Target, an anti-sigma factor antagonist: MAETEGAAVPERLLITRTTTGDGVSLVVLAGEVDLDGSGRLREVLLASVESAPGTVVDFGEVGFLDSSGINVLISAHRAAESRGVWFRLAAPRDAVERVLRLVGVDALIPCYPSVERALTA

Starting design, a 91-residue minibinder: GEEELEEAKEYFEKELKEGDEFGNPFYILLKKFYLKAKNKEEFREKLDERGITPRQFKRLFTSYLNYYEREYKDGEIEEIIDFLRNLVEEL

Predicted structure:
Amino acid sequence: MAETEGAAVPERLLITRTTTGDGVSLVVLAGEVDLDGSGRLREVLLASVESAPGTVVDFGEVGFLDSSGINVLISAHRAAESRGVWFRLAAPRDAVERVLRLVGVDALIPCYPSVERALTA
Amino acid sequence: GEEELEEAKEYFEKELKEGDEFGNPFYILLKKFYLKAKNKEEFREKLDERGITPRQFKRLFTSYLNYYEREYKDGEIEEIIDFLRNLVEEL
């Protein structure tokens, strides 16, 4: 953990991976996706793509997404394509949804308004 | 100025076109920003229409500049990146 002057800085990104009854990987994110957390996120998403018939990334508690996070999503999407499994984004909030749209990722990676929709697509 | 912006656009268009199969996210941002360099007020209006604050745009754009500065250790790219950093701070 890197420390700034005066106070300990908590982890900015929390990542929880669970598996549904159908074997789908559900990766729940909370916080901000930036350089500090993107390495961990990359490892989790690539492992999910390797081991599951589908992956849903839940953005419901994510407040920010930058270039490092976007690169990770694109990498995971490409890995999923090459393995013949699906990869979906779910529940982006206002700021993240706008970023995904601004950079064109919403046209590349299927994105749903809820986890339920992403799971049943 | 405009000449440096054109140079930056040409550099990244060439770099990103090579090796990319997808409309590259940063190239998309750069094209949007480049078109508005002469008219910052119009660009702010376009961001507002999309629900994006100048602060959000700066943070996103700067993260790409940091990425390319790290990945492309090239004297030419450093000057282009420095120019773009100064330009986006004016936003």

The site combines a hydrophobic stretch of target helices (I70, I74, V99, L102, V103, L108) with a loop running from G63 to D66 and the adjoining S67. Its charged residues include the acidic E32 and D34 and the basic R78 and R98. The starting design, which is the first working design, meets this surface mainly through helices 2 and 4. All structures and outcomes here come from prediction rather than measurement, and real binding may differ.

## Round 1

P25K+L60S+Y64R replaces binder residues that rest on the target's I70, I74 and V103 (P25), D66 and V99 (L60), and S67 (Y64). The variant scores below the working design, and no reliable binding arrangement emerges. Putting polar or charged groups at all these packing positions probably costs hydrophobic contact.

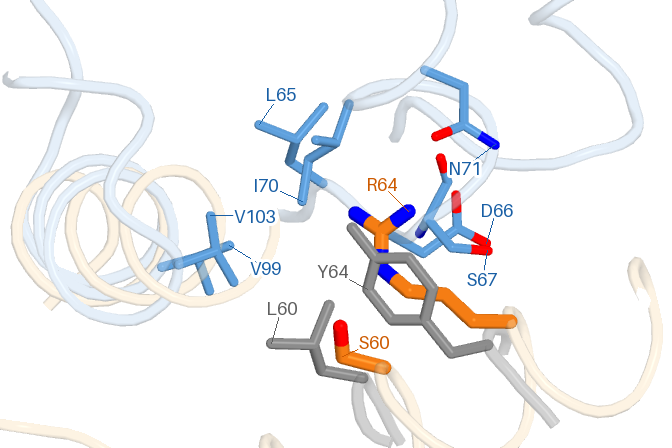
L60S+Y64R overlaid on the earlier pose near target D66, S67 and V99, with old side chains gray, new ones orange and target residues blue. The close-ups each come from a single predicted structure, whose polar contacts are dashed; the text goes by what most predictions agree on, which may be fewer bonds.

## Round 2

P25I alone changes the helix 2 proline lying against target I70, I74 and V103. The predicted effect is positive, and this becomes the working design. I25 keeps only the V103 contact, but binder E21 now reaches target I74 and L108, F22 moves from L108 to S67, and L60 leaves V99. Removing proline, which cannot donate a backbone hydrogen bond, may let the helix settle differently.

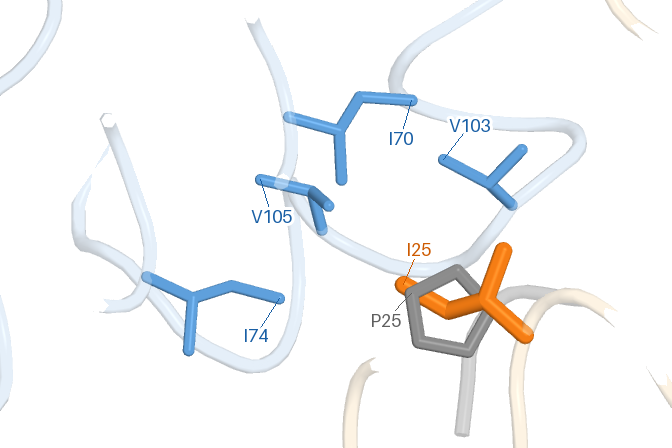
P25I beside target I70, I74 and V103.

## Round 3

In E21D+K32M+F57V, binder E21 starts out against target I74 and L108, with a salt bridge to R78. K32 lies on target L102 and hydrogen-bonds to its backbone, while F57 only grazes it. The variant scores far below the working design and has no dependable pose. A shorter acid and the loss of lysine's hydrogen bond could both contribute.

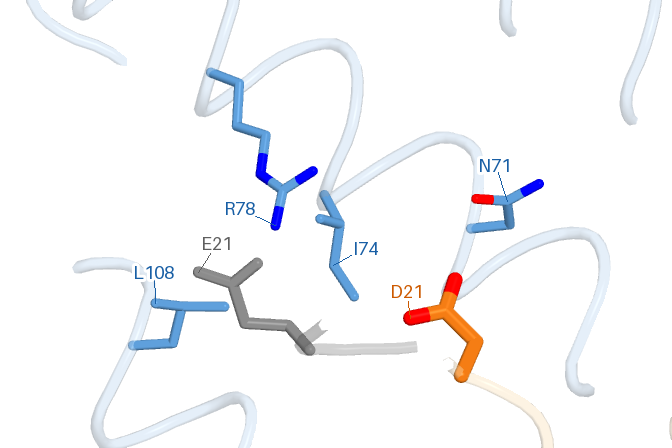
E21D overlaid on the earlier pose near target I74, R78 and L108.

## Round 4

I28R+R50E+Q56Y alters two lightly engaged binder residues, I28 near target L102 and Q56 near F64 and A95, along with R50, whose backbone hydrogen-bonds to target R98. The set is predicted to strengthen binding greatly and is carried forward.

Y56 packs against target F64, A95 and V99 and hydrogen-bonds to the L65 backbone. R28 bonds to the backbone of target V103, while E50 retains the R98 bond and adds contact with L102. Binder R59 also gains a salt bridge to target D34. Tyrosine plausibly suits a hydrophobic patch edged by exposed backbone, and glutamate may sit better than arginine near R98, but the edits cannot be credited separately.

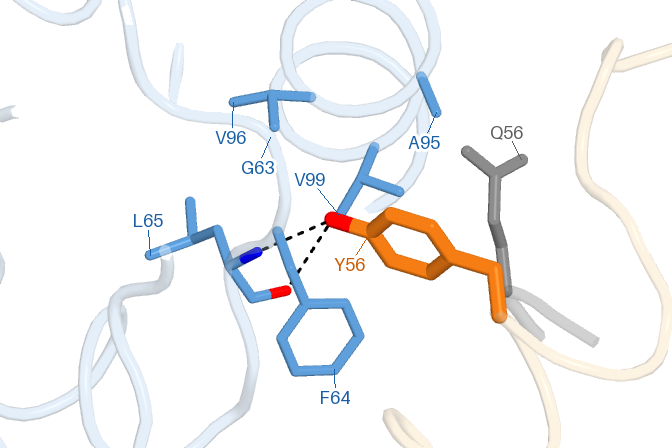
Q56Y among target F64, L65, A95 and V99.

## Round 5

E21L+I52L+E89K changes binder E21, which pairs with target R78 and touches L108, loop residue I52, which touches V99, and E89, which has no stable target contact. The predicted effect is strongly negative. L21 lies on target I74 and L108 but cannot form the salt bridge, and L52 shifts to A95. Losing the acid near R78 is one possible cause.

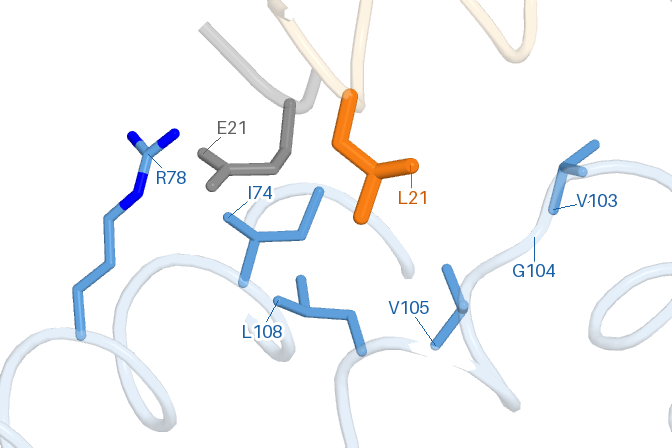
E21L near target I74, R78 and L108.

## Round 6

G19N+R28Y+Y64V involves a binder loop glycine skimming target R78, the arginine bonded to the V103 backbone, and the tyrosine that packs and makes a backbone hydrogen bond at S67. Together the edits are predicted to weaken binding sharply. N19 has no lasting contact, Y28 trades the hydrogen bond for packing on target L102 and V103, and V64 scarcely reaches S67. The loosened contact at S67 may account for part of the drop.

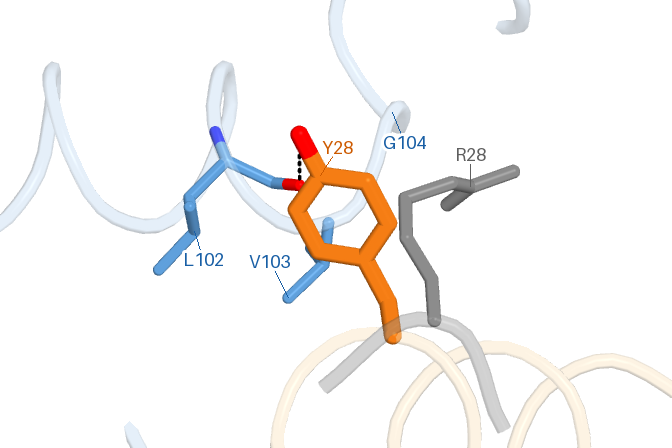
R28Y beside target L102, V103 and G104.

## Round 7

F22V+L60F+Y64F changes binder residues touching target S67 and N71 (F22), D66 and V99 (L60), and S67 (Y64). The result scores below the working design. V22 keeps only N71, and the binder's new F64 preserves the tyrosine's contacts. F60 extends to target L65, I70 and V103, while binder I52 loses V99. The larger ring may crowd the interface, so broader contact need not mean a better fit.

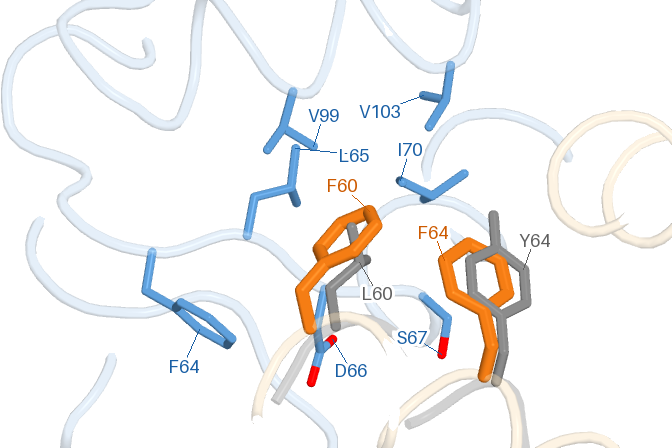
L60F+Y64F near target L65, D66, S67, I70, V99 and V103.

## Round 8

E21D+F22W+R28Y edits the helix 2 residues that meet target R78 and L108, S67 and N71, and the V103 backbone, respectively. It is predicted to be very harmful. D21 keeps the salt bridge but exchanges target L108 for I74, W22 adds S68, and Y28 rests on L102 without the hydrogen bond. The contacts single out no cause, although bulky rings may fit this edge poorly.

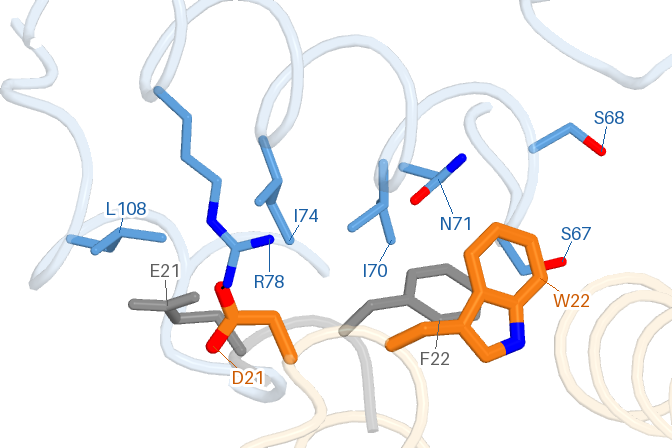
F22W+E21D near target S67, S68, N71, I74 and R78.

## Round 9

Y64E alone replaces the helix 4 ring resting on target S67. The edit is predicted to destabilize the complex substantially. E64 hydrogen-bonds to S67 but no longer packs there. Binder S63 exchanges its backbone bond to S67 for a bond to target D66, R70 gains L35, and E21 and F22 lose L108 and N71. A polar bond apparently cannot replace the ring's bulk.

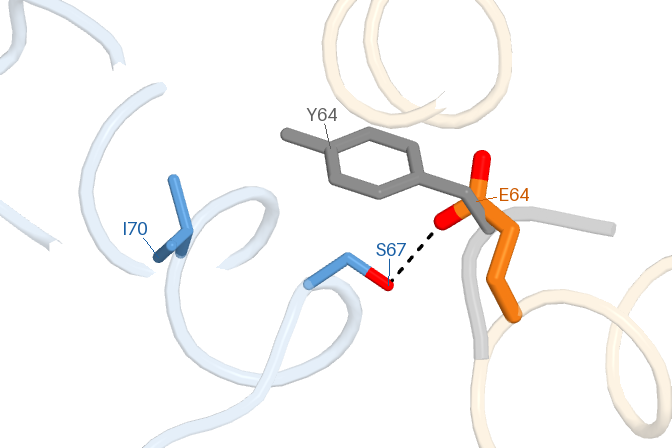
Y64E beside target S67 and I70.

## Round 10

F22K+R28K+D48E changes binder F22, on target S67 and N71, R28, bonded to the V103 backbone, and D48, which has no steady contact. The set is predicted to be harmless, scoring about level, and is not adopted. K22 retains N71, K28 only brushes V103, E48 remains unengaged, and binder E21 loses target L108. This suggests that neither the ring at 22 nor the hydrogen bond from 28 is essential.

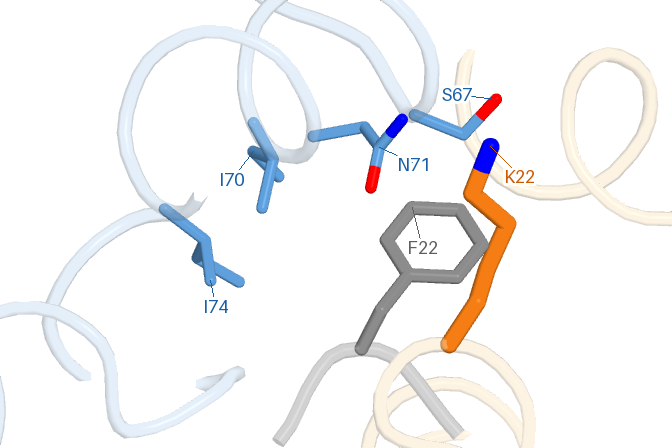
F22K near target S67, N71 and I74.

## Round 11

R59I removes a helix 4 arginine that forms salt bridges with target E32 and D34 and lies on F64, close to the like charge of R12. The variant scores far below the working design. I59 still touches target F64, but the salt bridges vanish, and binder F33 and I52 lose L102 and V99. Pairing with the acidic loop evidently outweighs any repulsion from R12.

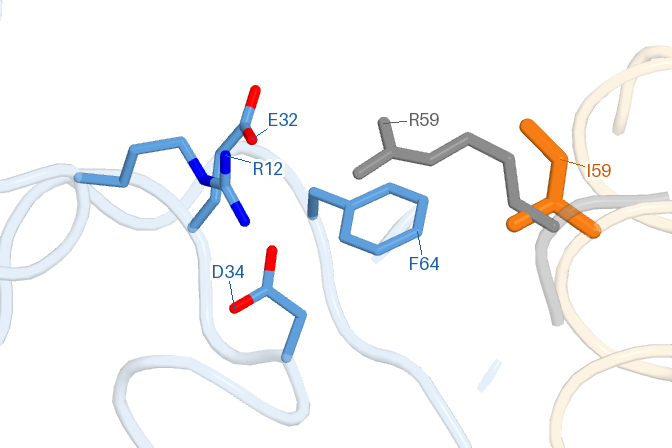
R59I near target R12, E32, D34 and F64.

## Round 12

I52T+Y56H+L60N changes three binder residues that share target V99; Y56 also engages F64, L65 and A95, and L60 touches D66. The predicted effect is strongly negative, and the binder cannot be placed with confidence. More polar side chains probably cover this hydrophobic patch poorly.

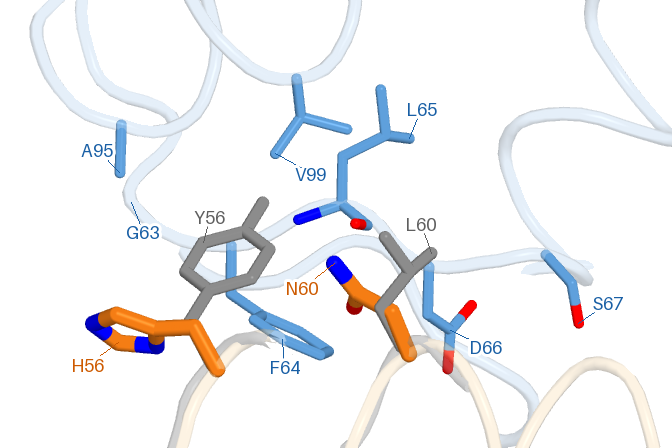
Y56H+L60N overlaid on the earlier pose near target F64, L65, D66, A95 and V99.

## Round 13

F22E+I25A+Y34F edits binder F22, on target S67 and N71, I25, on V103, and Y34, which has no consistent contact. The combination is predicted to be helpful and becomes the working design.

E22 packs against target N71 and I74 and forms a salt bridge with R78. A25 still touches V103, and binder F34 stays unengaged. Binder R28 now lies on target V103 and G104, while L29 and I52 lose L102 and V99. The new charge pair and a closer approach allowed by alanine are plausible reasons, though neither is isolated.

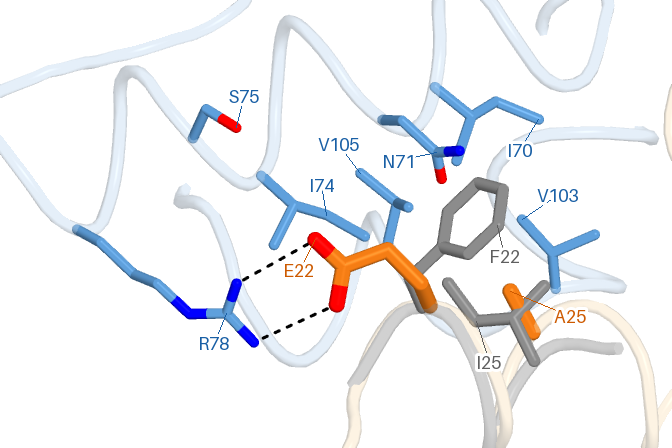
F22E+I25A near target N71, I74, R78 and V103.

## Round 14

Y64V, now on its own, shortens the binder side chain covering target S67. It is predicted to weaken binding markedly. V64 hardly reaches S67, and binder R28 loses target G104. Together with round 9, this suggests that the position needs a large ring, with hydrophobic character alone being insufficient.

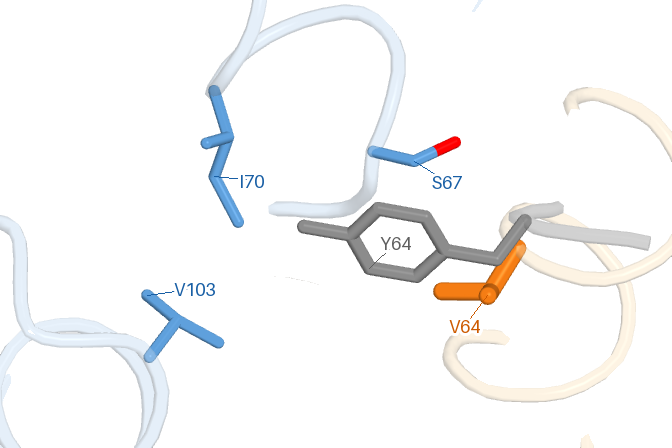
Y64V near target S67, I70 and V103.

## Round 15

Y68L changes a helix 4 residue with no sustained target contact. The variant scores far below the working design. L68 is likewise unengaged, and the only contact change is a new hydrogen bond from binder S63 to target D66. The contacts do not explain the loss; the tyrosine may support the binder's own fold.

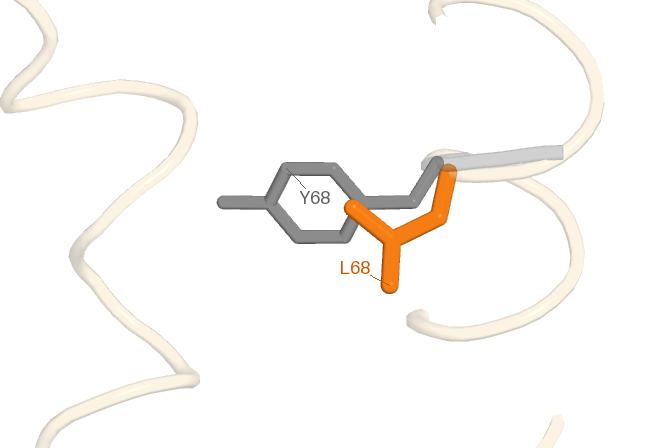
Y68L, with no target residue near enough to be drawn.

## Round 16

E50P+Y56L+R59V replaces binder E50, at target R98 and L102, Y56, at F64, L65, A95 and V99, and R59, paired with E32 and D34. The edits are predicted to destabilize the complex severely, leaving its pose uncertain. Valine cannot form the salt bridges, which fits round 11. Leucine also lacks tyrosine's hydroxyl, and proline may distort helix 3.

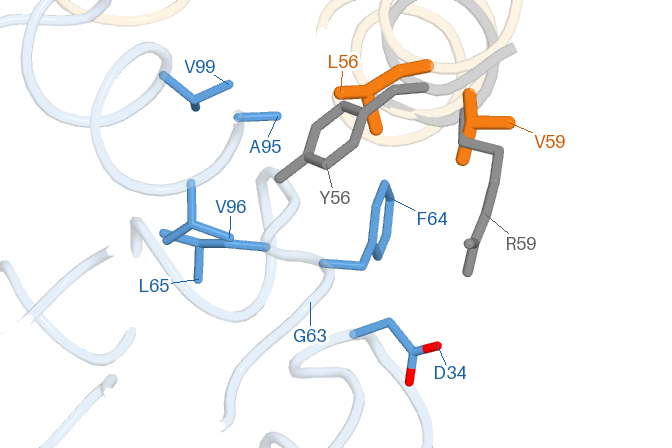
Y56L+R59V overlaid on the earlier pose near target D34, F64, L65, A95 and V99.

## Round 17

In E21D+S63E+Y67F, binder E21 initially lies on target I74 and L108. S63 sits against target D66 and hydrogen-bonds to both the side chain and backbone of S67, while binder Y67 just brushes S67 and N71. The set is predicted to be very harmful and yields no trustworthy pose. Glutamate may be too large for the serine's place and may repel D66.

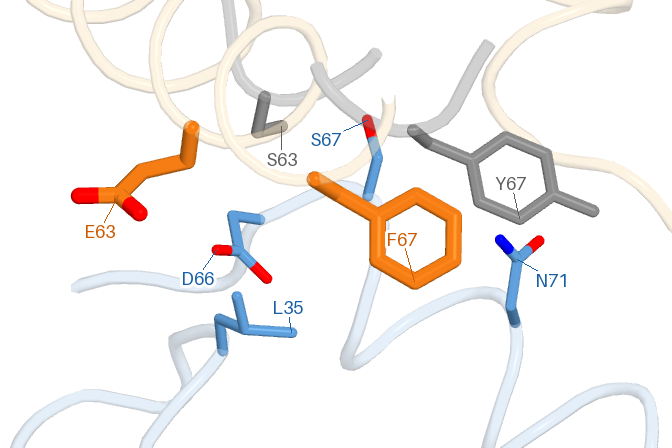
S63E+Y67F near target L35, D66, S67 and N71.

## Round 18

A25Q+L60I+S63L changes binder A25, on target V103, L60, on D66 and V99, and S63, with its hydrogen bonds to S67. The variant scores far below the working design, again without a reliable pose. Larger side chains at 25 and 63 may hold the partners apart, and leucine cannot reproduce serine's side-chain bonds.

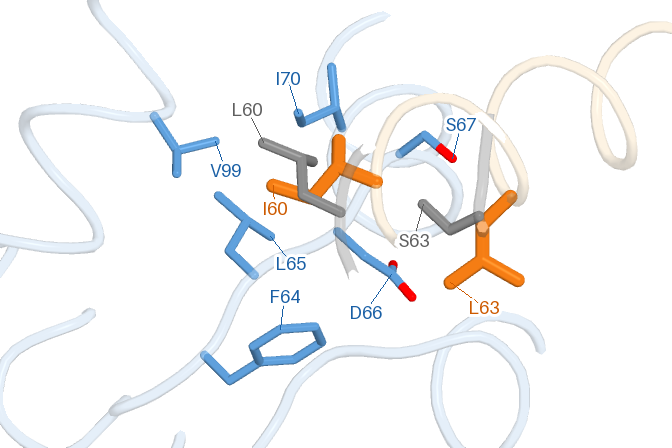
L60I+S63L overlaid on the earlier pose near target D66, S67 and V99.

## Final design and target preferences

The best design is that of round 13, which scores far above the start and has a confidently predicted interface. It carries F22E+P25A+I28R+Y34F+R50E+Q56Y.

Final sequence: GEEELEEAKEYFEKELKEGDEEGNAFYRLLKKFFLKAKNKEEFREKLDEEGITPRYFKRLFTSYLNYYEREYKDGEIEEIIDFLRNLVEEL

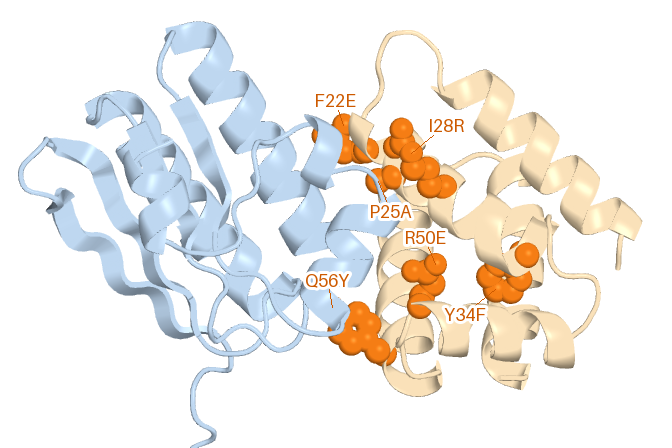
The final complex, with the target pale blue, the binder pale orange and side chains that differ from the start shown as orange spheres.

The predictions favor a binder anchored through helix 4. Single edits give the clearest support for arginine at 59, facing target E32 and D34, and a large ring at 64, over target S67. They also favor keeping binder Y68, despite its lack of direct contact. Combined edits point to tyrosine at 56 for the target's F64, A95 and V99 patch and L65 backbone, leucine at 60 over V99, and a small hydrogen-bonding serine at 63 beside D66 and S67.

On helix 2, the predictions favor glutamates at 21 and 22 near target I74 and R78, and a compact nonpolar residue other than proline at 25 against V103. Arginine at 28 reaches the V103 backbone, though lysine appears tolerable. Binder L29, K32, F33 and E50 complete the cover over target L102 and V103, with the E50 backbone bonded to R98.

The clearest things to avoid are losing the positive charge at 59 and putting a small or acidic residue at 64. Polar replacements around target V99, larger side chains at 63, tyrosine at 28 and aspartate at 21 also appear only in poorer designs, although always alongside other edits.